Antibody mutations against an arsR-type helix-turn-helix protein

The target is an HTH arsR-type domain-containing protein from Sphingomonadaceae: MNALQVMSALAQTSRFEAFRVLVDALPEGMASSDIAAAIDTTPNTMSAHLAILERAGLVSSEKIGRSVIYRAETSTAEGLSEFLAHACQRGRTARKRHPAA

The starting antibody Fv, numbered sequentially along each chain, is: VH: QVQLVQSGAEVKKPGASVKVSCKASGYTFLYGMLSWVRQAPGQGIEWMGWIIQFYDVTNYAQKVQGRVTMTTDRSTSTAYMDLRSLRSDDTAVYYCARNAQDFGLDVSNPEGMDVWGQGTTVTVSS VL: DVVMTQSPLSLPVTLGQPASISCRSSQSVDLSKRNRYLNWFQQRPGQSPRRLIYKASNRDSGVPDRFSGSGSGTDFTLKISRVEAEDVGFYYCMQDFYDPQTFGGGTKVEIK

Co-folded model of the target and the binder:
């Protein structure tokens, strides 16, 4: 997991909201048109945002029949959360100039 | 001033490849989207695909899927479209066009293809 | 894919007279009735396309006010209030609501 890639993928209003909507839709997931409707954007724009999120590992897609269903990959977001928490912990223990291991 | 400047005309034989360049200036290239379209002689305009530069995310038209690769070089603000296994019906003027939407910033911009390159004529003949 | 149908295909017009071009999409390109994702382009002979109108009715910078766009849903119109010699060329509508973005077949405007 690349923390900067994950952060940059979430650093846009529509992508952040799409991820949140998809978390709430677990485990079933949602089709891209339903996601676009939920966050009030065009299907064209949503497809581009979902491609960005998918490349960052924040969502996955699966063909079910003729539909493509997207699901949030919460483990990617949890990985970022753990990365940030660890970084903050190292700051608290690094007063001797020895970073936390 | 926003500009898209494309590489020069190409003459190719069937089965060859062509790589068209599109150099951008006058705007923040990094978070943009560039679309590639083509126009066969006496025909309308056909969409080929788009690339979002920073994220290196592409979407290709089904008609050219498997034969096209779109890439960018961030250091030169240049996009490339590589079309392989050329056929005579690939003869067209190829355009890059900027989508005004900026996918890296939470900023509202005019949408659609607002700035176009001058076009690159590709002729495929035996 | 959304099919964009333009009419007429050829439009001979007398200098100084109005011209009107129709574009119909096979599906609505309106987002919640607030924005209409329909664009108009002009292609003069030997030139690349130039955007005239975005979001159905907004003129791009530097586009003369004799050009106006209107419509919603599936039916859109480009009007030129008084055709000038420099308006000769092809006009295309394009929708950017759905992926892939699709263009109309074009309308040739010429002076008769």
């Amino acid at each position: 997991m690349n923390a900067l890639q994950v952060m940059s993928a979430l650093a846009q209003t529509s992508r952040f909201e799409a991820f949140r909507v998809l978390v709430d839709a677990l485990p079933e997931g949602m089709a891209s048109s339903d996601i676009a409707a939920a966050i009030d954007t065009t299907p064209n724009t949503m497809s581009a945002h979902l491609a960005i999120l998918e490349r960052a590992g924040l969502v996955s897609s699966e063909k079910i029949g003729r539909s493509v269903i997207y699901r949030a990959e919460t483990s990617t977001a949890e990985g970022l959360s753990e990365f940030l928490a660890h970084a903050c912990q190292r700051g608290r223990t690094a007063r001797k100039r020895h970073p936390a291991a | 001033q926003v500009q898209l400047v494309q590489s020069g005309a190409e003459v190719k034989k069937p089965g060859a490849s062509v790589k068209v360049s599109c150099k951008a200036s006058g705007y923040t290239f990094l978070y943009g989207m560039l679309s590639w379209v083509r126009q066969a002689p006496g025909q309308g305009i056909e969409w080929m695909g788009w690339i979002i530069q920073f994220y290196d995310v592409t979407n290709y038209a089904q008609k050219v899927q498997g034969r096209v690769t779109m890439t960018t070089d961030r250091s030169t603000s240049t996009a490339y479209m590589d079309l392989r296994s050329l056929r005579s019906d690939d003869t067209a003027v190829y355009y890059c066009a900027r989508n005004a939407q900026d996918f890296g910033l939470d900023v509202s911009n005019p949408e659609g293809m607002d700035v176009w390159g001058q076009g690159t004529t590709v002729t495929v003949s035996s | 894919d959304v099919v964009m149908t333009q009419s007429p295909l050829s439009l001979p017009v007398t200098l100084g007279q109005p011209a009107s071009i129709s574009c119909r999409s096979s599906q609505s390109v309106d987002l919640s009735k607030r924005n209409r994702y329909l664009n108009w382009f002009q292609q003069r002979p030997g030139q690349s396309p130039r955007r005239l109108i975005y979001k159905a009715s907004n003129r791009d910078s530097g586009v003369p006010d004799r050009f106006s766009g209107s419509g919603s849903g599936t039916d859109f119109t480009l009007k030129i209030s008084r055709v000038e010699a420099e308006d000769v060329g092809f006009y295309y509508c394009m929708q950017d609501f759905y992926d892939p973005q699709t263009f109309g077949g074009g309308t040739k405007v010429e002076i008769k």

All structures and binding changes described here are computational predictions rather than experimental observations.

1. Heavy-chain M33L with light-chain D99N is predicted to be tolerated, about level with the starting design, which remains the reference. In CDR-H1, methionine only grazes target A48, and leucine makes no lasting contact. In CDR-L3, asparagine keeps the aspartate's packing against target N44 and adds S47, suggesting that a negative charge is not essential there.

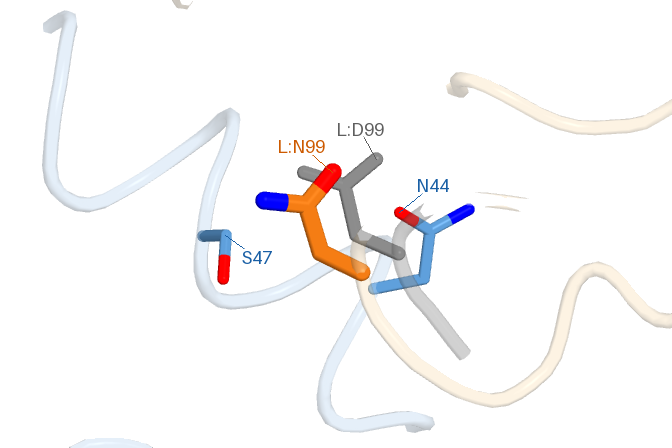
Light-chain D99N beside target N44 and S47, with the old side chain gray, the new one orange and target residues blue. Here and below, any dashes link polar atoms that lie close in one sampled model; only those that persist from model to model count as bonds in the text.

2. Heavy-chain Y55R and light-chain F97Y together come out far behind in the prediction, with no reliable binding pose. In the reference, Y55 of CDR-H2 packs against target S8, R15 and I52 and hydrogen-bonds to S8, R15 and R55. Replacing its ring with a positive charge near two target arginines is a plausible cause, though this design cannot separate that from the hydroxyl added in CDR-L3.

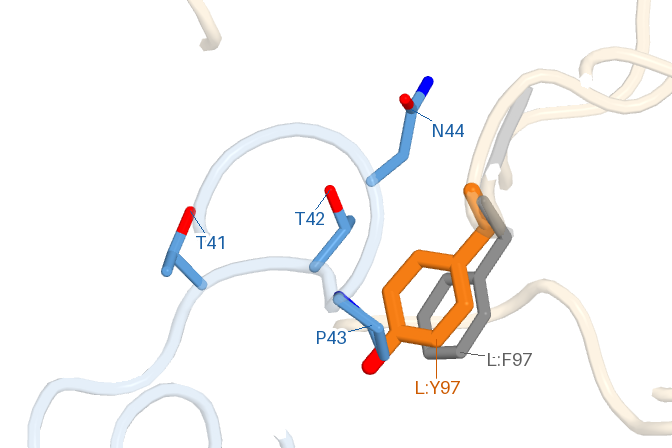
Light-chain F97Y, laid onto the earlier pose, with target T41, T42, P43 and N44.

3. Light-chain F97N with Y98Q is predicted to be severely damaging, and its pose is uncertain. The original CDR-L3 rings cover target T42 and P43, while F97 also forms a main-chain hydrogen bond with target N44. Two smaller amides probably replace that broad packing surface poorly.

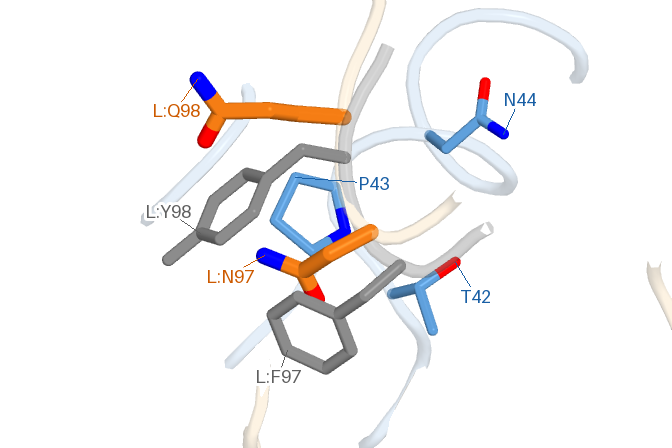
Light-chain F97N and Y98Q with target T42, P43 and N44.

4. A design with heavy-chain W50F and F54E falls far behind in the prediction and cannot be placed with confidence. Both positions are in CDR-H2, where W50 rests on target A48 and F54 just brushes target S8. A smaller ring may cover the alanine less well, and glutamate swaps a hydrophobic group for a charge; either could be responsible.

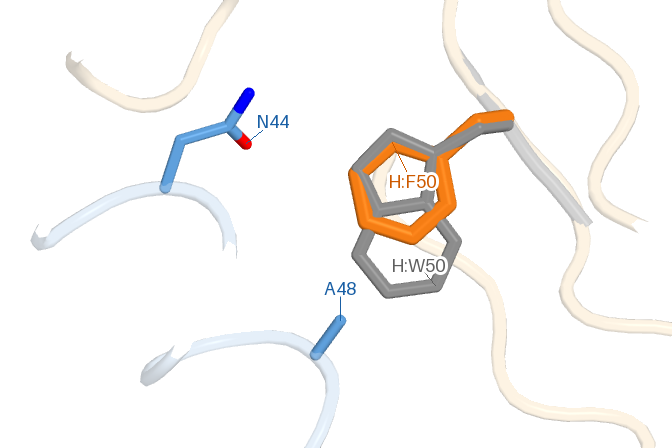
Heavy-chain W50F, laid onto the earlier pose, with target N44 and A48.

5. Heavy-chain F103W and G104L, neighbors in CDR-H3, come out behind in the prediction, without a dependable pose. F103 fits against target A48, H49 and I52, and its backbone hydrogen-bonds to target R15; G104 makes no lasting contact. The larger ring may crowd this helical surface, or the loop may need glycine's flexibility.

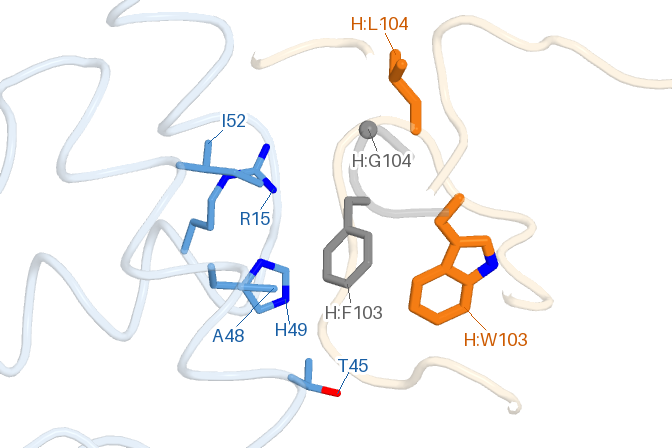
Heavy-chain F103W and G104L, laid onto the earlier pose, with target R15, T45, A48, H49 and I52.

6. Heavy-chain L105K alone is predicted to be advantageous and becomes the reference. Leucine at this CDR-H3 position hardly reaches target Q12, whereas the lysine hydrogen-bonds to it through its own backbone. Meanwhile, heavy-chain Y55 loses its bond to the backbone of target S8. Since the new bond does not use lysine's charged tip, the benefit may lie in how the loop settles.

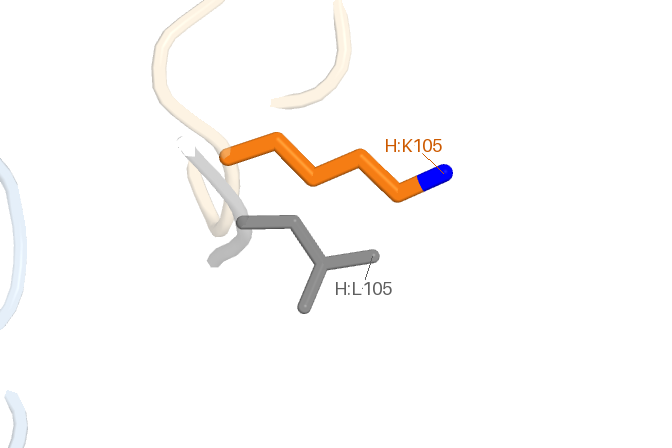
Heavy-chain L105K, with no target residue near enough to be drawn.

7. Light-chain K33S with F97Y comes out ahead in the prediction, and both mutations are carried forward. Position 33 in CDR-L1 has no lasting target contact before or after. Tyrosine preserves the phenylalanine's packing on target T42 and P43 and its main-chain bond with N44, while heavy-chain D56 gains a backbone hydrogen bond to target R55. Neither mutation can be credited alone, but tyrosine's fit here points toward heavy-chain Y55R as the problem in design 2.

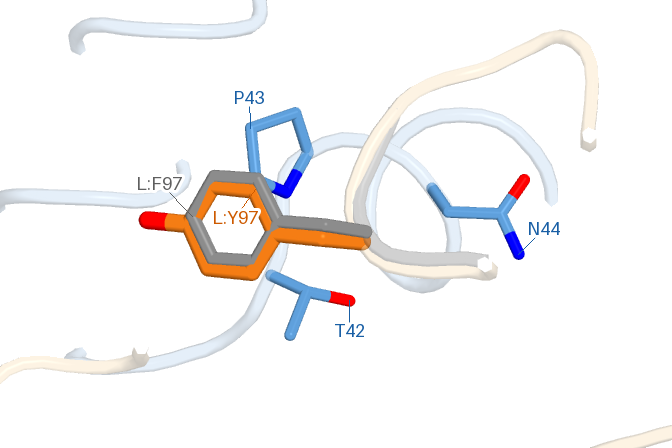
Light-chain F97Y with target T42, P43 and N44.

8. Combining heavy-chain G104N with light-chain D99V and Q101V is predicted to be damaging. Position 104 still makes no lasting contact, and position 101 still only skims target N44. Light-chain D99, which in this reference packs on target N44 and S47, keeps only N44 as valine. The heavy chain loses Y55's packing on target R15 and the backbone bonds from D56 to target R55 and K105 to target Q12. These losses apparently outweigh new packing by heavy-chain I52 on target A48 and light-chain L31 on target T42.

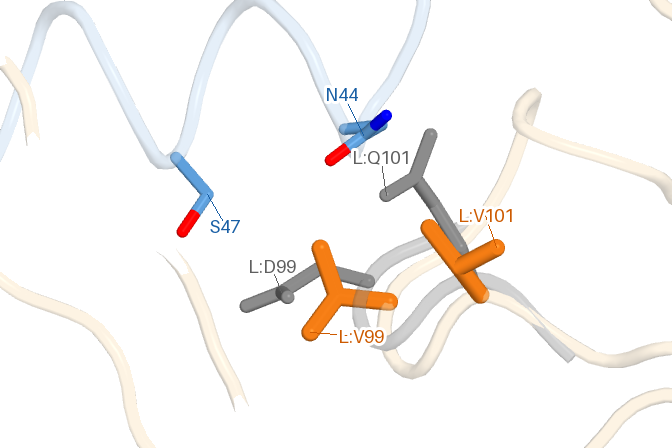
Light-chain D99V and Q101V with target N44 and S47.

9. Heavy-chain I52K, joined by light-chain L31P and S32Y, comes out far behind in the prediction, and no trustworthy pose emerges. The CDR-H2 isoleucine lies lightly against target A48 and I52, a nonpolar setting that would poorly accommodate a charge. In CDR-L1, L31 packs on target D40 and T41, while S32 has no lasting contact in this reference. Proline and a bulky neighbor could reshape that loop, so the cause remains open.

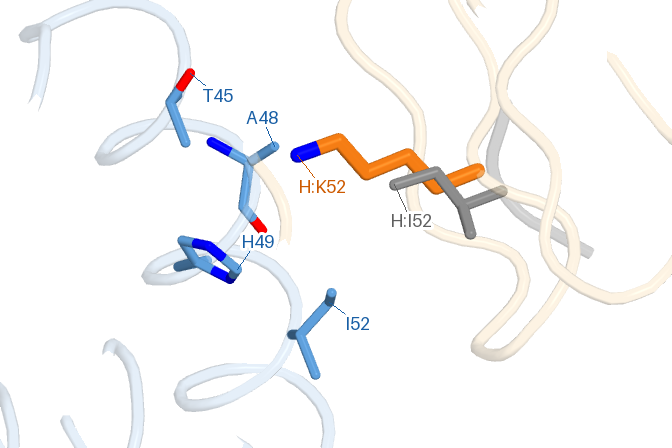
Heavy-chain I52K, laid onto the earlier pose, with target T45, A48, H49 and I52.

10. The prediction puts heavy-chain E111D with light-chain D99V behind the reference. E111 in CDR-H3 hydrogen-bonds to target T45; aspartate keeps the charge but, one carbon shorter, loses the contact. Valine again gives up target S47. Added packing by heavy-chain I52 on target I52 and light-chain L31 on target T42 does not appear to compensate.

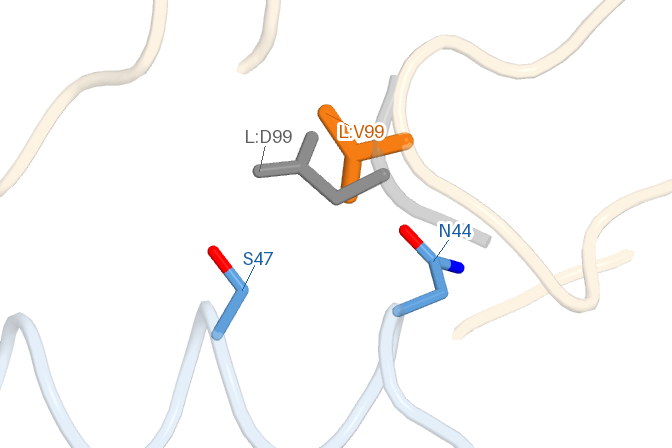
Light-chain D99V with target N44 and S47.

11. Light-chain Y97K and Q101V are together predicted to be heavily damaging, leaving the pose unresolved. Q101 has only marginal contact with target N44, whereas Y97 covers target T42 and P43. Losing that ring is the likelier cause: as with asparagine in design 3, lysine offers no flat face to lay against the proline.

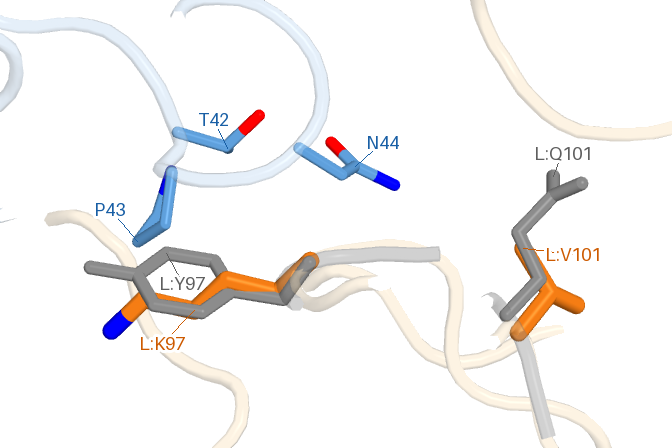
Light-chain Y97K and Q101V with target T42, P43 and N44.

12. Heavy-chain E111T paired with light-chain D99V comes out behind in the prediction. Threonine, like aspartate, seems too short to keep the bond to target T45. Valine once more misses target S47, and light-chain L31 again picks up target T42. Every design containing D99V has lost ground, suggesting that a polar residue better suits the serine, although each also carries another mutation.

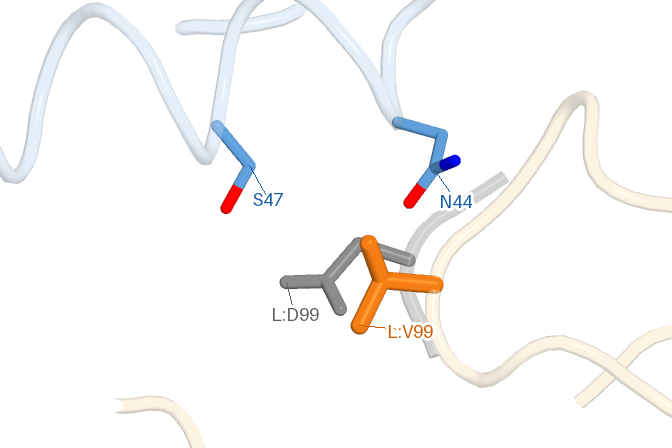
Light-chain D99V next to target N44 and S47.

13. On its own, heavy-chain N99D is predicted to be strongly damaging. Neither residue at this CDR-H3 position makes lasting contact with the target. The model even adds packing between heavy-chain I52 and target I52, and a backbone bond from heavy-chain Y55 to target R55, so the contacts do not explain the result. A charge at the loop's base may be unfavorable within the antibody itself.

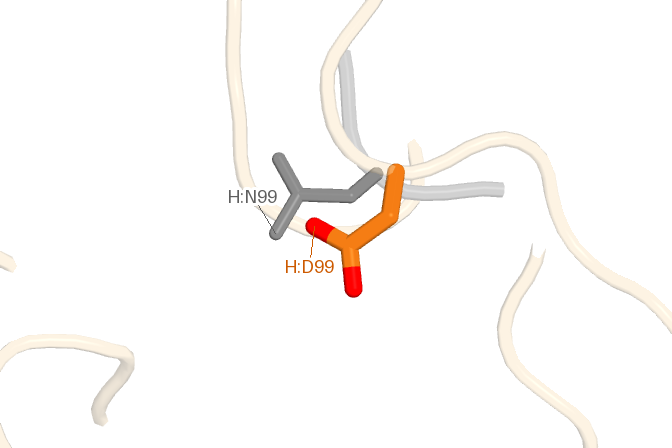
Heavy-chain N99D, with no target residue within drawing range.

14. With heavy-chain Q53P and light-chain Q101V, the design comes out ahead in the prediction and becomes the reference. Position 53 in CDR-H2 makes no lasting contact, and valine, like glutamine, only grazes target N44. The visible gain is elsewhere, as heavy-chain D106 now packs on target T13. Proline might steady its loop, but the two mutations are not separated. Q101V's presence here suggests that its partners account for the losses in designs 8 and 11.

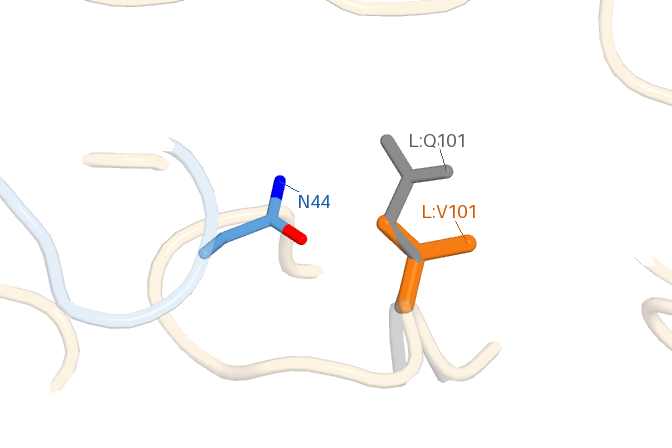
Light-chain Q101V with target N44.

15. Heavy-chain T28N with light-chain D96N and Y98H is predicted to be advantageous, and all three enter the reference. Position 28 in CDR-H1 stays out of contact. In CDR-L3, position 96 loses its backbone hydrogen bond to target N44 and only brushes T42 and N44, while position 98 trades packing on target P43 for its own backbone bond to N44. Light-chain D99 also stops packing on that asparagine. The loop seems to shift its hold, but these exchanges do not clearly explain the gain.

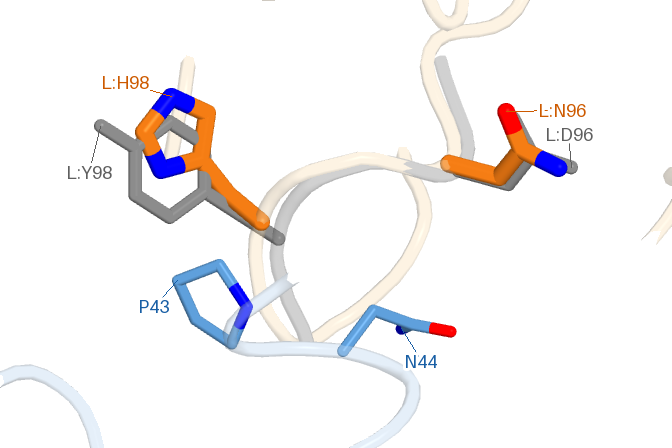
Light-chain D96N and Y98H with target P43 and N44.

16. Heavy-chain W50V with F103P comes out far behind in the prediction, and the pose shifts. Neither replacement keeps a lasting contact, so W50's packing on target A48 disappears along with F103's on A48, H49 and I52 and its bond to R15. Heavy-chain I52 gains packing on target I52, but heavy-chain Y55 stops packing on target R15, and heavy-chain D56 and K105 lose their backbone bonds. The two large rings probably help seat both loops against the target helix.

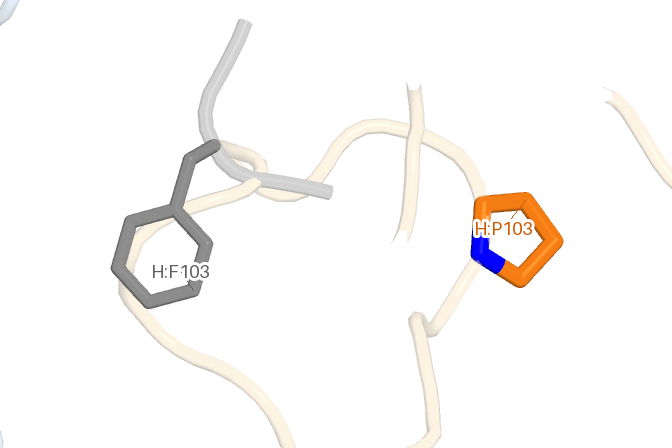
Heavy-chain F103P, with the old binder laid onto the new pose and no target residue near enough to be drawn.

17. Heavy-chain P110G and light-chain D99E are predicted to be tolerated, with no real change, so the reference stands. Position 110 in CDR-H3 has no lasting contact either way. The longer glutamate gives up aspartate's hydrogen bond to target S47 but packs on both S47 and N44, and light-chain N96 regains a backbone bond to N44. These exchanges appear to balance.

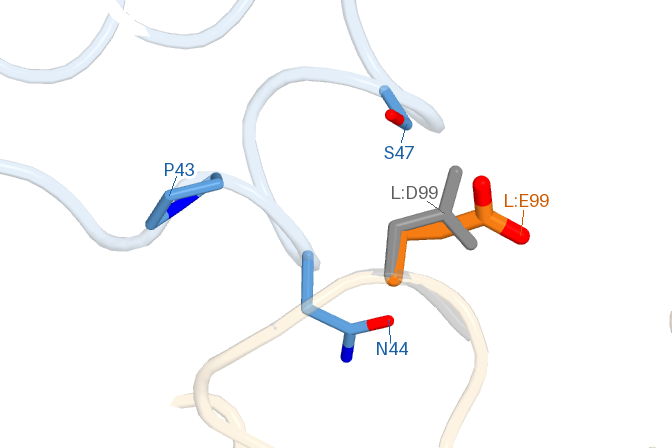
Light-chain D99E with target P43, N44 and S47.

The best overall is design 15, which has a confidently modelled interface and comes out far ahead of the start in the prediction. It carries heavy-chain T28N, Q53P and L105K, and light-chain K33S, D96N, F97Y, Y98H and Q101V: VH: QVQLVQSGAEVKKPGASVKVSCKASGYNFLYGMLSWVRQAPGQGIEWMGWIIPFYDVTNYAQKVQGRVTMTTDRSTSTAYMDLRSLRSDDTAVYYCARNAQDFGKDVSNPEGMDVWGQGTTVTVSS VL: DVVMTQSPLSLPVTLGQPASISCRSSQSVDLSSRNRYLNWFQQRPGQSPRRLIYKASNRDSGVPDRFSGSGSGTDFTLKISRVEAEDVGFYYCMQNYHDPVTFGGGTKVEIK

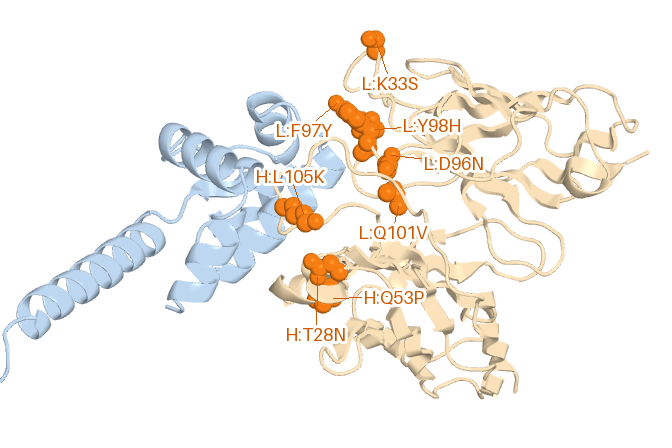
The final complex, with the target pale blue, the antibody pale orange and side chains that differ from the start as orange spheres.

Against this target, the predictions favor aromatic and nonpolar cover for the helical face of A48, H49, A51 and I52, supplied by heavy-chain W50, Y55, V57 and F103. Polar contacts border it: heavy-chain D56 forms a salt bridge with target R55, Y55 and the F103 backbone hydrogen-bond to target R15, and K105 and D106 engage target Q12 and T13.

On the light chain, they favor phenylalanine or tyrosine at position 97 over target T42 and P43, backbone bonds from CDR-L3 to target N44, and a polar residue at position 99 beside target S47, where aspartate, asparagine and glutamate all appear acceptable. Light-chain L31 and Y37 add packing on target T41 and T42.

The clearest change to avoid is heavy-chain N99D, the only damaging mutation tested alone. Combined mutations also argue, less directly, against replacing heavy-chain W50, G104 or F103, putting positive charges at heavy-chain 52 or 55, shortening heavy-chain E111, removing the ring at light-chain 97, or placing valine at light-chain 99. The predicted gains come from designs that preserve the aromatic anchors and adjust the loops around them.